# Editing a nanobody against a PqqD family protein

The target is a PqqD family protein from Alphaproteobacteria: MALSRISEVVRRPHPLEAAVGDTQVLLDAEQGLYFGLNAVAAGIWRRLEQPLRVDDLCRMLGAEYAAAPARIEEDVLAFLTRLEAQNLIEIRA

The starting nanobody, numbered sequentially: EVQLVESGGGVVQPGGSLRLSCAASGSTSGFIVMAWYRQAPGKQRELVALIINDGKTYSADSVKGRFTISRVNAKDTVYLQMNSLRPEDTALYYCYMLLLVDDPPYNYWGQGTLVTVSS

Here is the predicted structure of the unmutated complex.
């Protein structure tokens, strides 16, 4: 099922987290895989501790960043799609 | 450039203990994780234990409760305390470091230290 602005997403519990300054690395210890997150991505990851709709996430980010709403939505959807492909998040809706 | 030097391997009887050391030299600013991997003859290399730069640790299920990874603060030295050793623990044990300086991160491997568990 494709991610959309009305999807509800939540992070899966298995990845370990390591912080390096404002960035973060996610570690799938069972698979031995490491995923780097820049400061913005790390902020998104932290917000996904609880289930969150994509459009609500975009709204929160729009309040923090001076970027066009359509650009925020495109970047968020692309990022969440990568996390889903790596089995790091779950889509509930 | 980082170099990893392992030590502490050897021959031990089943039920015995060993302590492996891994010292990192060079520039380790941006260190994310240090880990121990092992490779037994004819098998794939597998993660044994890791420690994150905040001190959190993980151990593989096969060694959980028997092996403990630790790190000495102010040093880039990591230890693997191996207790209740079994013949299936016989392997070449590699130190590993994941270092984020640039994207993508750098992977550093030691040359390995041999652990043999036999009667």
């Amino acid at each position: 099922m494709a991610l959309s602005r009305i999807s509800e997403v939540v992070r899966r519990p298995h990845p370990l987290e390591a912080a390096v300054g404002d960035t973060q690395v996610l570690l799938d210890a069972e698979q031995g895989l490491y995923f780097g997150l820049n400061a913005v991505a790390a902020g998104i990851w932290r917000r996904l501790e609880q289930p969150l709709r994509v459009d609500d996430l975009c709204r929160m980010l729009g309040a923090e960043y001076a970027a066009a709403p359509a650009r925020i939505e495109e970047d968020v959807l692309a990022f969440l799609t990568r996390l889903e492909a790596q089995n790091l998040i779950e889509i509930r809706a | 450039e980082v170099q990893l030097v392992e030590s502490g391997g050897g021959v031990v009887q089943p039920g015995g203990s060993l302590r492996l050391s891994c010292a990192a030299s060079g520039s380790t600013s941006g260190f994310i994780v240090m880990a121990w991997y092992r490779q037994a003859p004819g098998k794939q290399r597998e993660l044994v234990a890791l420690i994150i730069n905040d001190g959190k640790t993980y151990s593989a299920d096969s060694v959980k409760g028997r092996f403990t990874i630790s790190r000495v603060n102010a040093k880039d030295t990591v230890y693997l305390q191996m207790n209740s050793l079994r013949p299936e623990d016989t392997a070449l044990y590699y130190c590993y470091m994941l270092l984020l300086v640039d994207d993508p991160p750098y992977n550093y491997w030691g040359q390995g230290t041999l652990v043999t568990v036999s009667s």

All structures and binding changes here come from a computer model's assessment of each variant's interface, not from measurement.

## Leu50His/Tyr96Arg/Leu98Gly

Leu50His/Tyr96Arg/Leu98Gly, in the binder's CDR2 and CDR3, is predicted to bind worse than the starting design, which remains the parent sequence. The edits trade hydrophobic surface for polarity, charge and flexibility, but neither design docks reliably, so contacts cannot explain the result.

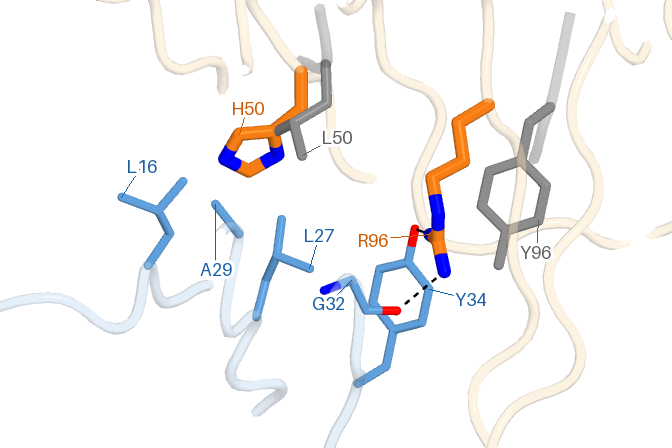
Leu50His/Tyr96Arg with target Leu16, Leu27 and Tyr34, showing old side chains in gray, new ones in orange and target residues in blue. Here and below, any dashes link polar atoms that lie close in one sampled model; the description keeps to bonds found in a majority of the models.

## Ile32Leu/Asn53Tyr

With Ile32Leu/Asn53Tyr, predicted binding is worse. Leucine moves a side-chain branch in CDR1, while tyrosine replaces a small CDR2 amide with a large ring. Both poses are too uncertain to interpret, and the edits are dropped.

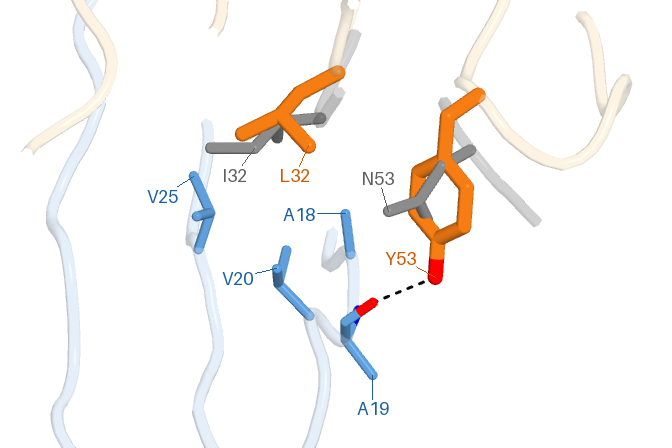
Ile32Leu/Asn53Tyr with target Ala18, Ala19, Val20 and Val25.

## Ile32Val/Pro105Phe

Ile32Val/Pro105Phe is predicted to bind better and becomes the parent sequence. A credible pose emerges: binder Val32 rests against target Val25, and Phe105 in CDR3 covers target Val25, Tyr34 and Gly36. Glycine leaves a flat spot on a strand that plausibly suits a ring, though either edit could drive the gain.

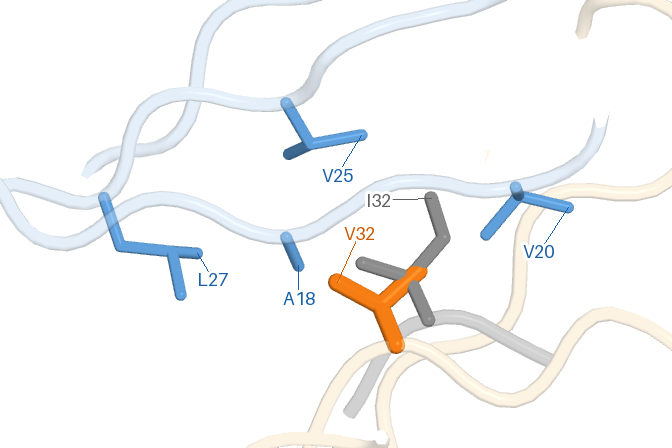
Ile32Val with target Ala18, Val20, Val25 and Leu27.

## Leu99Arg/Leu100Tyr

The CDR3 variant Leu99Arg/Leu100Tyr is predicted to bind worse and is discarded. Binder position 99 has no consistent partner either way, and Tyr100 keeps leucine's contacts with target Val20 and Thr23. Despite new contacts elsewhere, binder Ile52, Asn53 and Phe105 lose target Leu16, Ala19 and Tyr34 respectively, which may explain the decline.

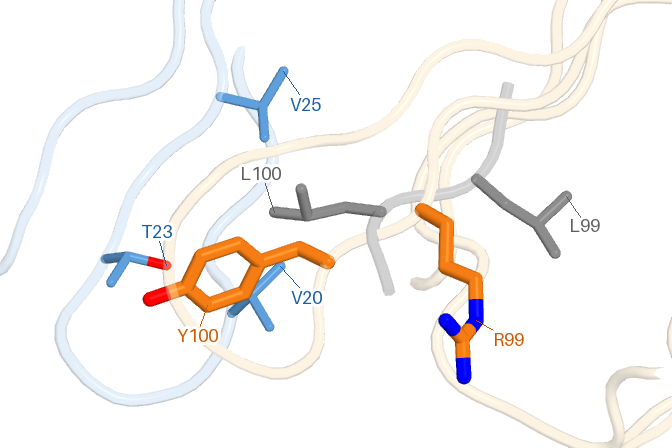
Leu99Arg/Leu100Tyr with target Val20, Thr23 and Val25.

## Val32Tyr/Asn53Phe

Val32Tyr/Asn53Phe makes predicted binding far worse. In the parent sequence, which stays, Val32 meets target Val25 and Asn53 hydrogen-bonds to the backbone of target Ala19. The variant has no dependable pose. Phenylalanine's side chain cannot form that bond, and the rings may crowd the target's strands.

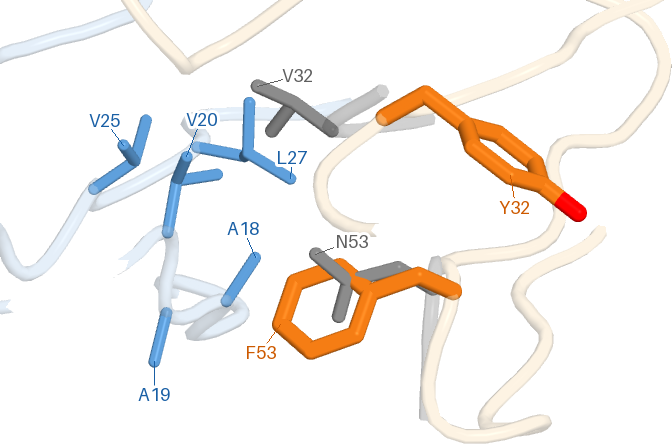
Val32Tyr/Asn53Phe laid onto the earlier pose, with target Ala19, Val20 and Val25.

## Asn53Val/Leu98Ile

Asn53Val/Leu98Ile is predicted to bind about as well as the parent sequence and is not adopted. Binder Val53 loses the hydrogen bond and only grazes target Ala19, while Ile98 retains target Tyr34 and adds Val25. The pose shifts, shedding some packing but letting binder Tyr37 and Tyr96 hydrogen-bond to the target's backbone, so gains may offset losses.

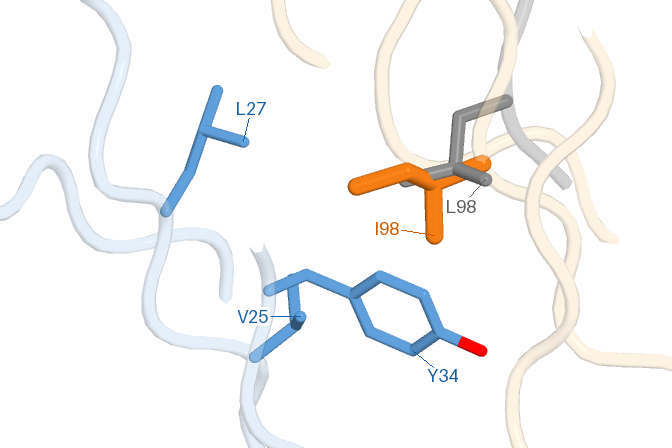
Leu98Ile with target Val25, Leu27 and Tyr34.

## Phe31Leu/Asn107Glu

Better binding is predicted for Phe31Leu/Asn107Glu, and both edits carry forward. Binder position 31 in CDR1 brushes target Val20 before and after. In CDR3, Glu107 lies against target Tyr34, where asparagine makes a hydrogen bond. These contacts do not readily explain the improvement.

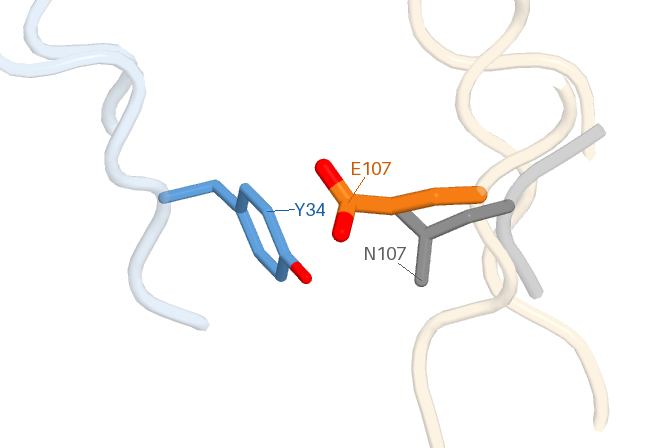
Asn107Glu with target Tyr34.

## Gly30Leu/Leu50Trp

Gly30Leu/Leu50Trp is predicted to bind far worse and is rejected. The parent sequence has Gly30 skimming target Val20 and Leu50 against target Leu16, whereas the variant cannot be placed reliably. Tryptophan may be too large here, or CDR1 may need glycine's backbone freedom.

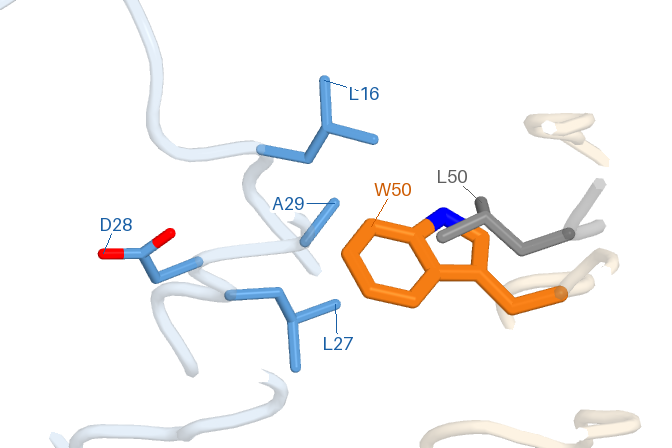
Leu50Trp with target Leu16, Leu27, Asp28 and Ala29.

## Val32Met/Glu107Val

For Val32Met/Glu107Val, the prediction is worse binding, so the parent sequence stands. Binder Met32 keeps target Val25 and reaches Ala18, Ala19 and Val20, but leaves Leu27. Binder Val107 still meets target Tyr34, now without a polar group, and Leu100 loses target Val20. Wider contact need not mean a better fit.

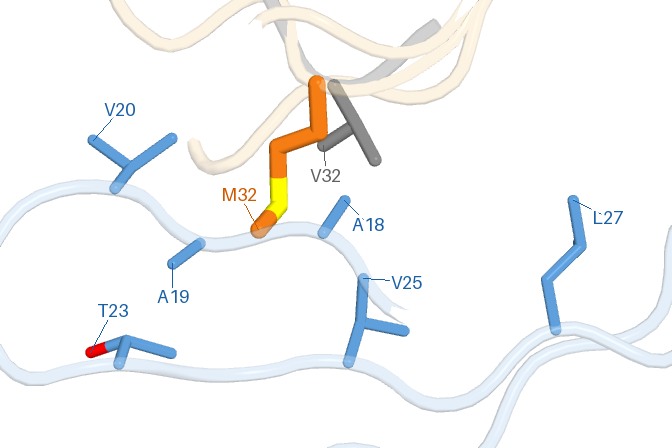
Val32Met with target Ala18, Ala19, Val20, Val25 and Leu27.

## Tyr58Asp/Leu98Arg

Tyr58Asp/Leu98Arg is predicted to bind far worse and is set aside. Before the edits, binder Tyr58 in CDR2 covers target Leu16 and Ala29, and Leu98 leans on target Tyr34. Afterward, the pose is uncertain. Burying charges against these largely nonpolar surfaces probably costs hydration with little in return.

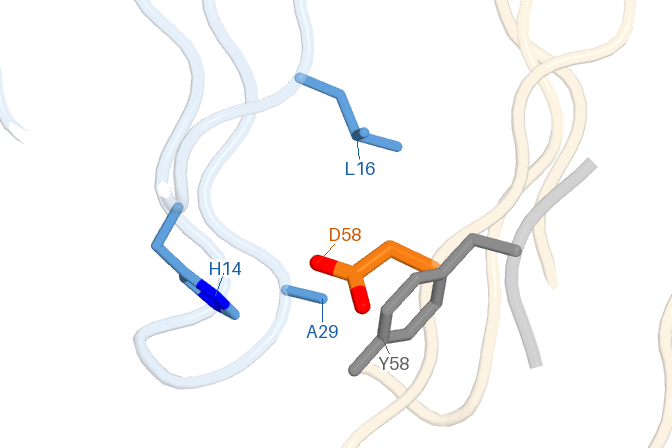
Tyr58Asp with target His14, Leu16 and Ala29.

## Leu31Val/Leu98Thr

Predicted binding falls sharply with Leu31Val/Leu98Thr, and neither edit is kept. The variant lacks a trustworthy pose. In the parent sequence, Leu31 only grazes target Val20 while Leu98 sits against target Tyr34, so the shorter, polar threonine is a plausible cause, although it is not tested alone.

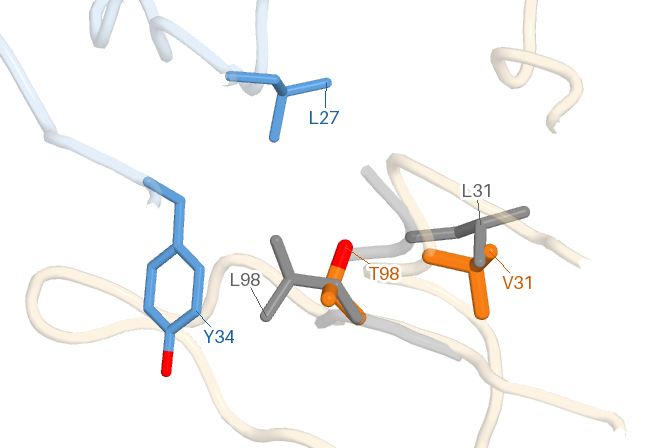
Leu31Val/Leu98Thr laid onto the earlier pose, with target Leu27 and Tyr34.

## Val33Ala/Leu99Arg

Val33Ala/Leu99Arg is predicted to bind better, giving a new parent sequence. Binder position 33 in CDR1 keeps marginal contact with target Leu27, position 99 still has no consistent partner, and Leu50 loses target Leu16. The contacts leave the gain unexplained. Leu99Arg also appears in an earlier losing variant, so its context seems to matter.

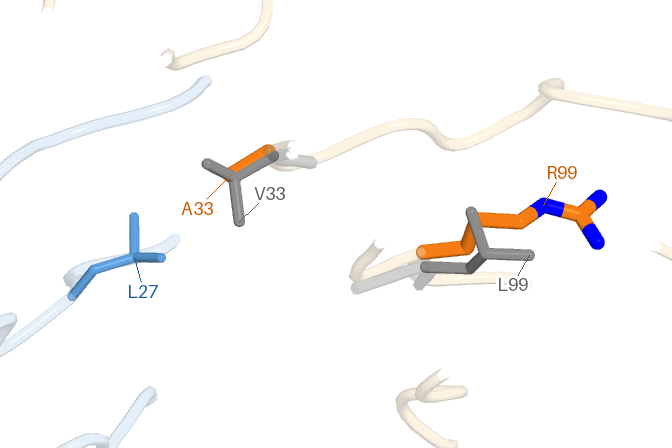
Val33Ala/Leu99Arg with target Leu27.

## Val32Leu/Asn53Trp/Asp54Glu

Far worse binding is predicted for Val32Leu/Asn53Trp/Asp54Glu, which is dropped. The parent sequence sets Val32 against target Val25 and Leu27, bonds Asn53 to target Ala19, and brings Asp54 just within reach of target Glu17. Enlarging these binder residues leaves no convincing pose, again suggesting limited room beside the strands.

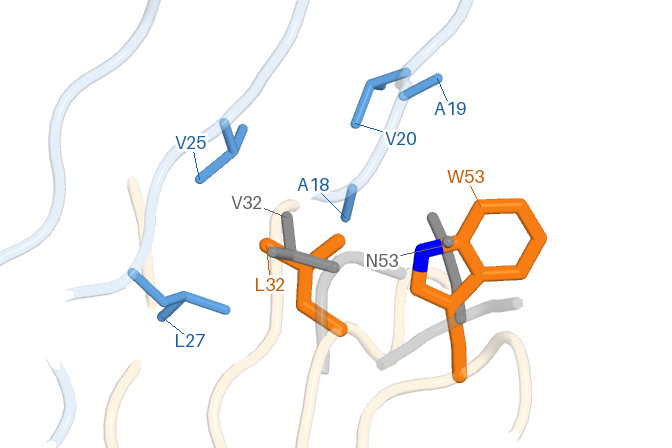
Val32Leu/Asn53Trp with target Ala19, Val20, Val25 and Leu27.

## Gly30Leu/Phe105Met

Gly30Leu/Phe105Met is predicted to bind far worse, leaving the parent sequence unchanged. Binder Leu30 makes fuller contact with target Val20. Binder Met105 keeps target Val25 and Tyr34 but exchanges Gly36 for Phe35, and binder Glu107 loses the hydrogen bond it by now makes to target Tyr34. A flexible chain may replace a flat ring poorly, but Gly30Leu, present in an earlier large loss, is also suspect.

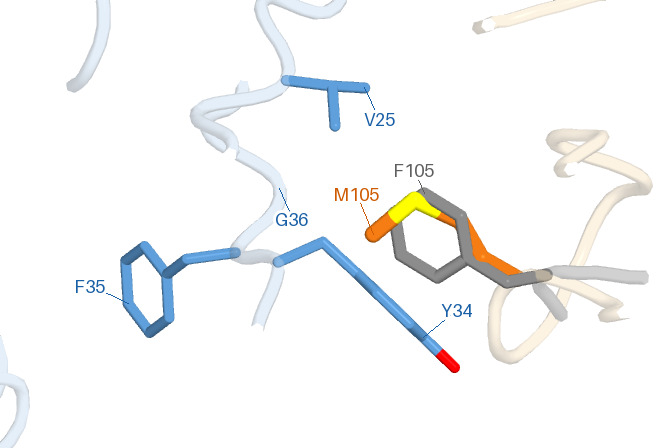
Phe105Met with target Val25, Tyr34, Phe35 and Gly36.

## Lys56Thr/Leu100Tyr/Pro104Glu

With Lys56Thr/Leu100Tyr/Pro104Glu, the nanobody is predicted to bind better, and all three edits are kept. Binder position 100 moves from target Val20 and Thr23 to Val25 and Gly36, while binder Phe105 adds target Phe35. In CDR2, Thr56 gains a light touch on target Leu16, and binder position 104 remains without a stable partner. Removing proline may let CDR3 seat Tyr100 differently than in the earlier Leu100Tyr variant, though no edit is isolated.

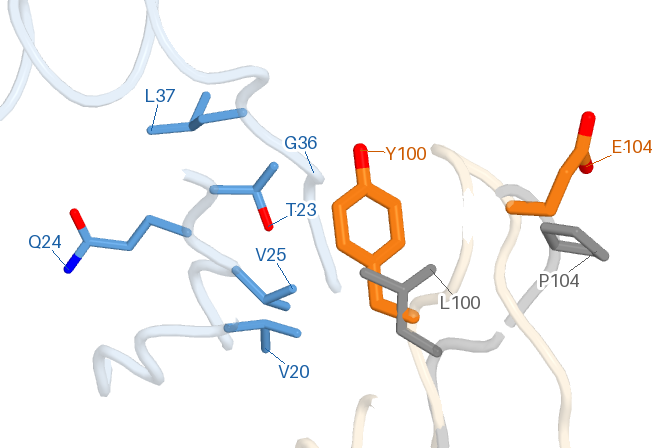
Leu100Tyr/Pro104Glu with target Val20, Thr23, Val25 and Gly36.

## Leu31Ile/Val32Phe

Leu31Ile/Val32Phe is predicted to bind worse and is not retained. Binder Ile31 loses the faint contact with target Val20. Binder Phe32 keeps target Val25 and Leu27 and adds Ala18 and Val20, and CDR2 gains contacts too. The ring may fit awkwardly, but the contacts alone do not show why the variant loses.

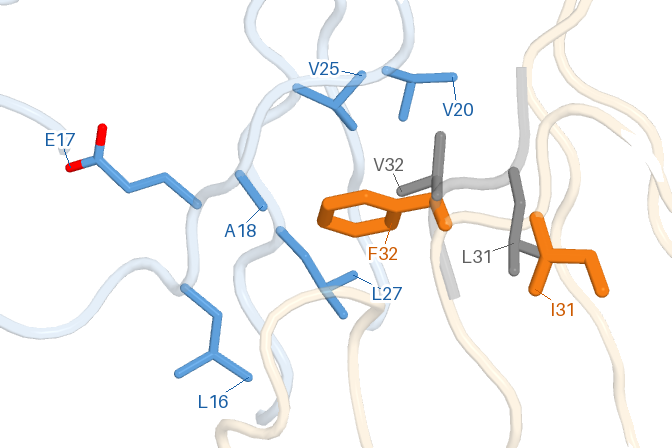
Leu31Ile/Val32Phe with target Ala18, Val20, Val25 and Leu27.

## What this target wants from a binder

The best design carries Phe31Leu/Ile32Val/Val33Ala/Lys56Thr/Leu99Arg/Leu100Tyr/Pro104Glu/Pro105Phe/Asn107Glu. It is predicted to bind far better than the start, with moderate confidence in its interface.

Its sequence is: EVQLVESGGGVVQPGGSLRLSCAASGSTSGLVAMAWYRQAPGKQRELVALIINDGTTYSADSVKGRFTISRVNAKDTVYLQMNSLRPEDTALYYCYMLRYVDDEFYEYWGQGTLVTVSS

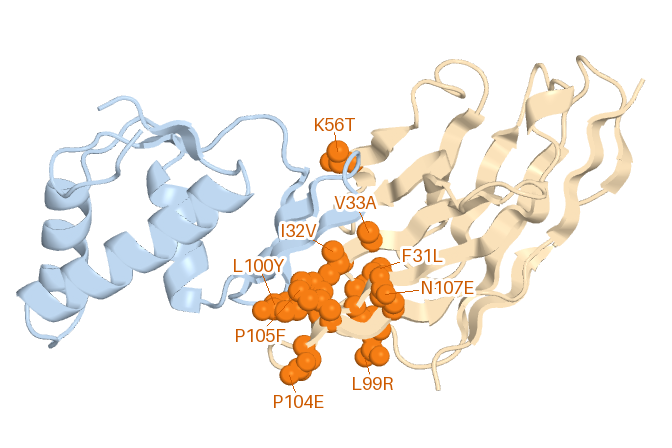
The whole final complex, with the target pale blue, the binder pale orange and side chains that differ from the start as orange spheres.

The predictions favor a mostly hydrophobic cover over the target's strands, centered on target Val25 and Tyr34. In CDR3, aromatic Tyr100 and Phe105 lie over target Val25 and Gly36. Target Tyr34 meets binder Phe105, a hydrogen bond from Glu107 and a branched nonpolar residue at 98, either leucine or isoleucine. In CDR1, compact Val32 fits against target Val25 and Leu27.

In CDR2, the predictions favor a small residue at 53: asparagine bonds to the backbone of target Ala19, though valine is tolerated alongside Leu98Ile. Binder Ile52 covers target Leu16, while Tyr58 and framework Leu47 meet the target loop at Ala29.

Because edits always come in combination, the warnings are inferences. The predictions argue against binder side chains larger than valine at 32, aromatic rings at 53, glycine or polar residues at 98, and leucine at 30. On thinner evidence, they also disfavor tryptophan at 50, aspartate at 58 and methionine at 105.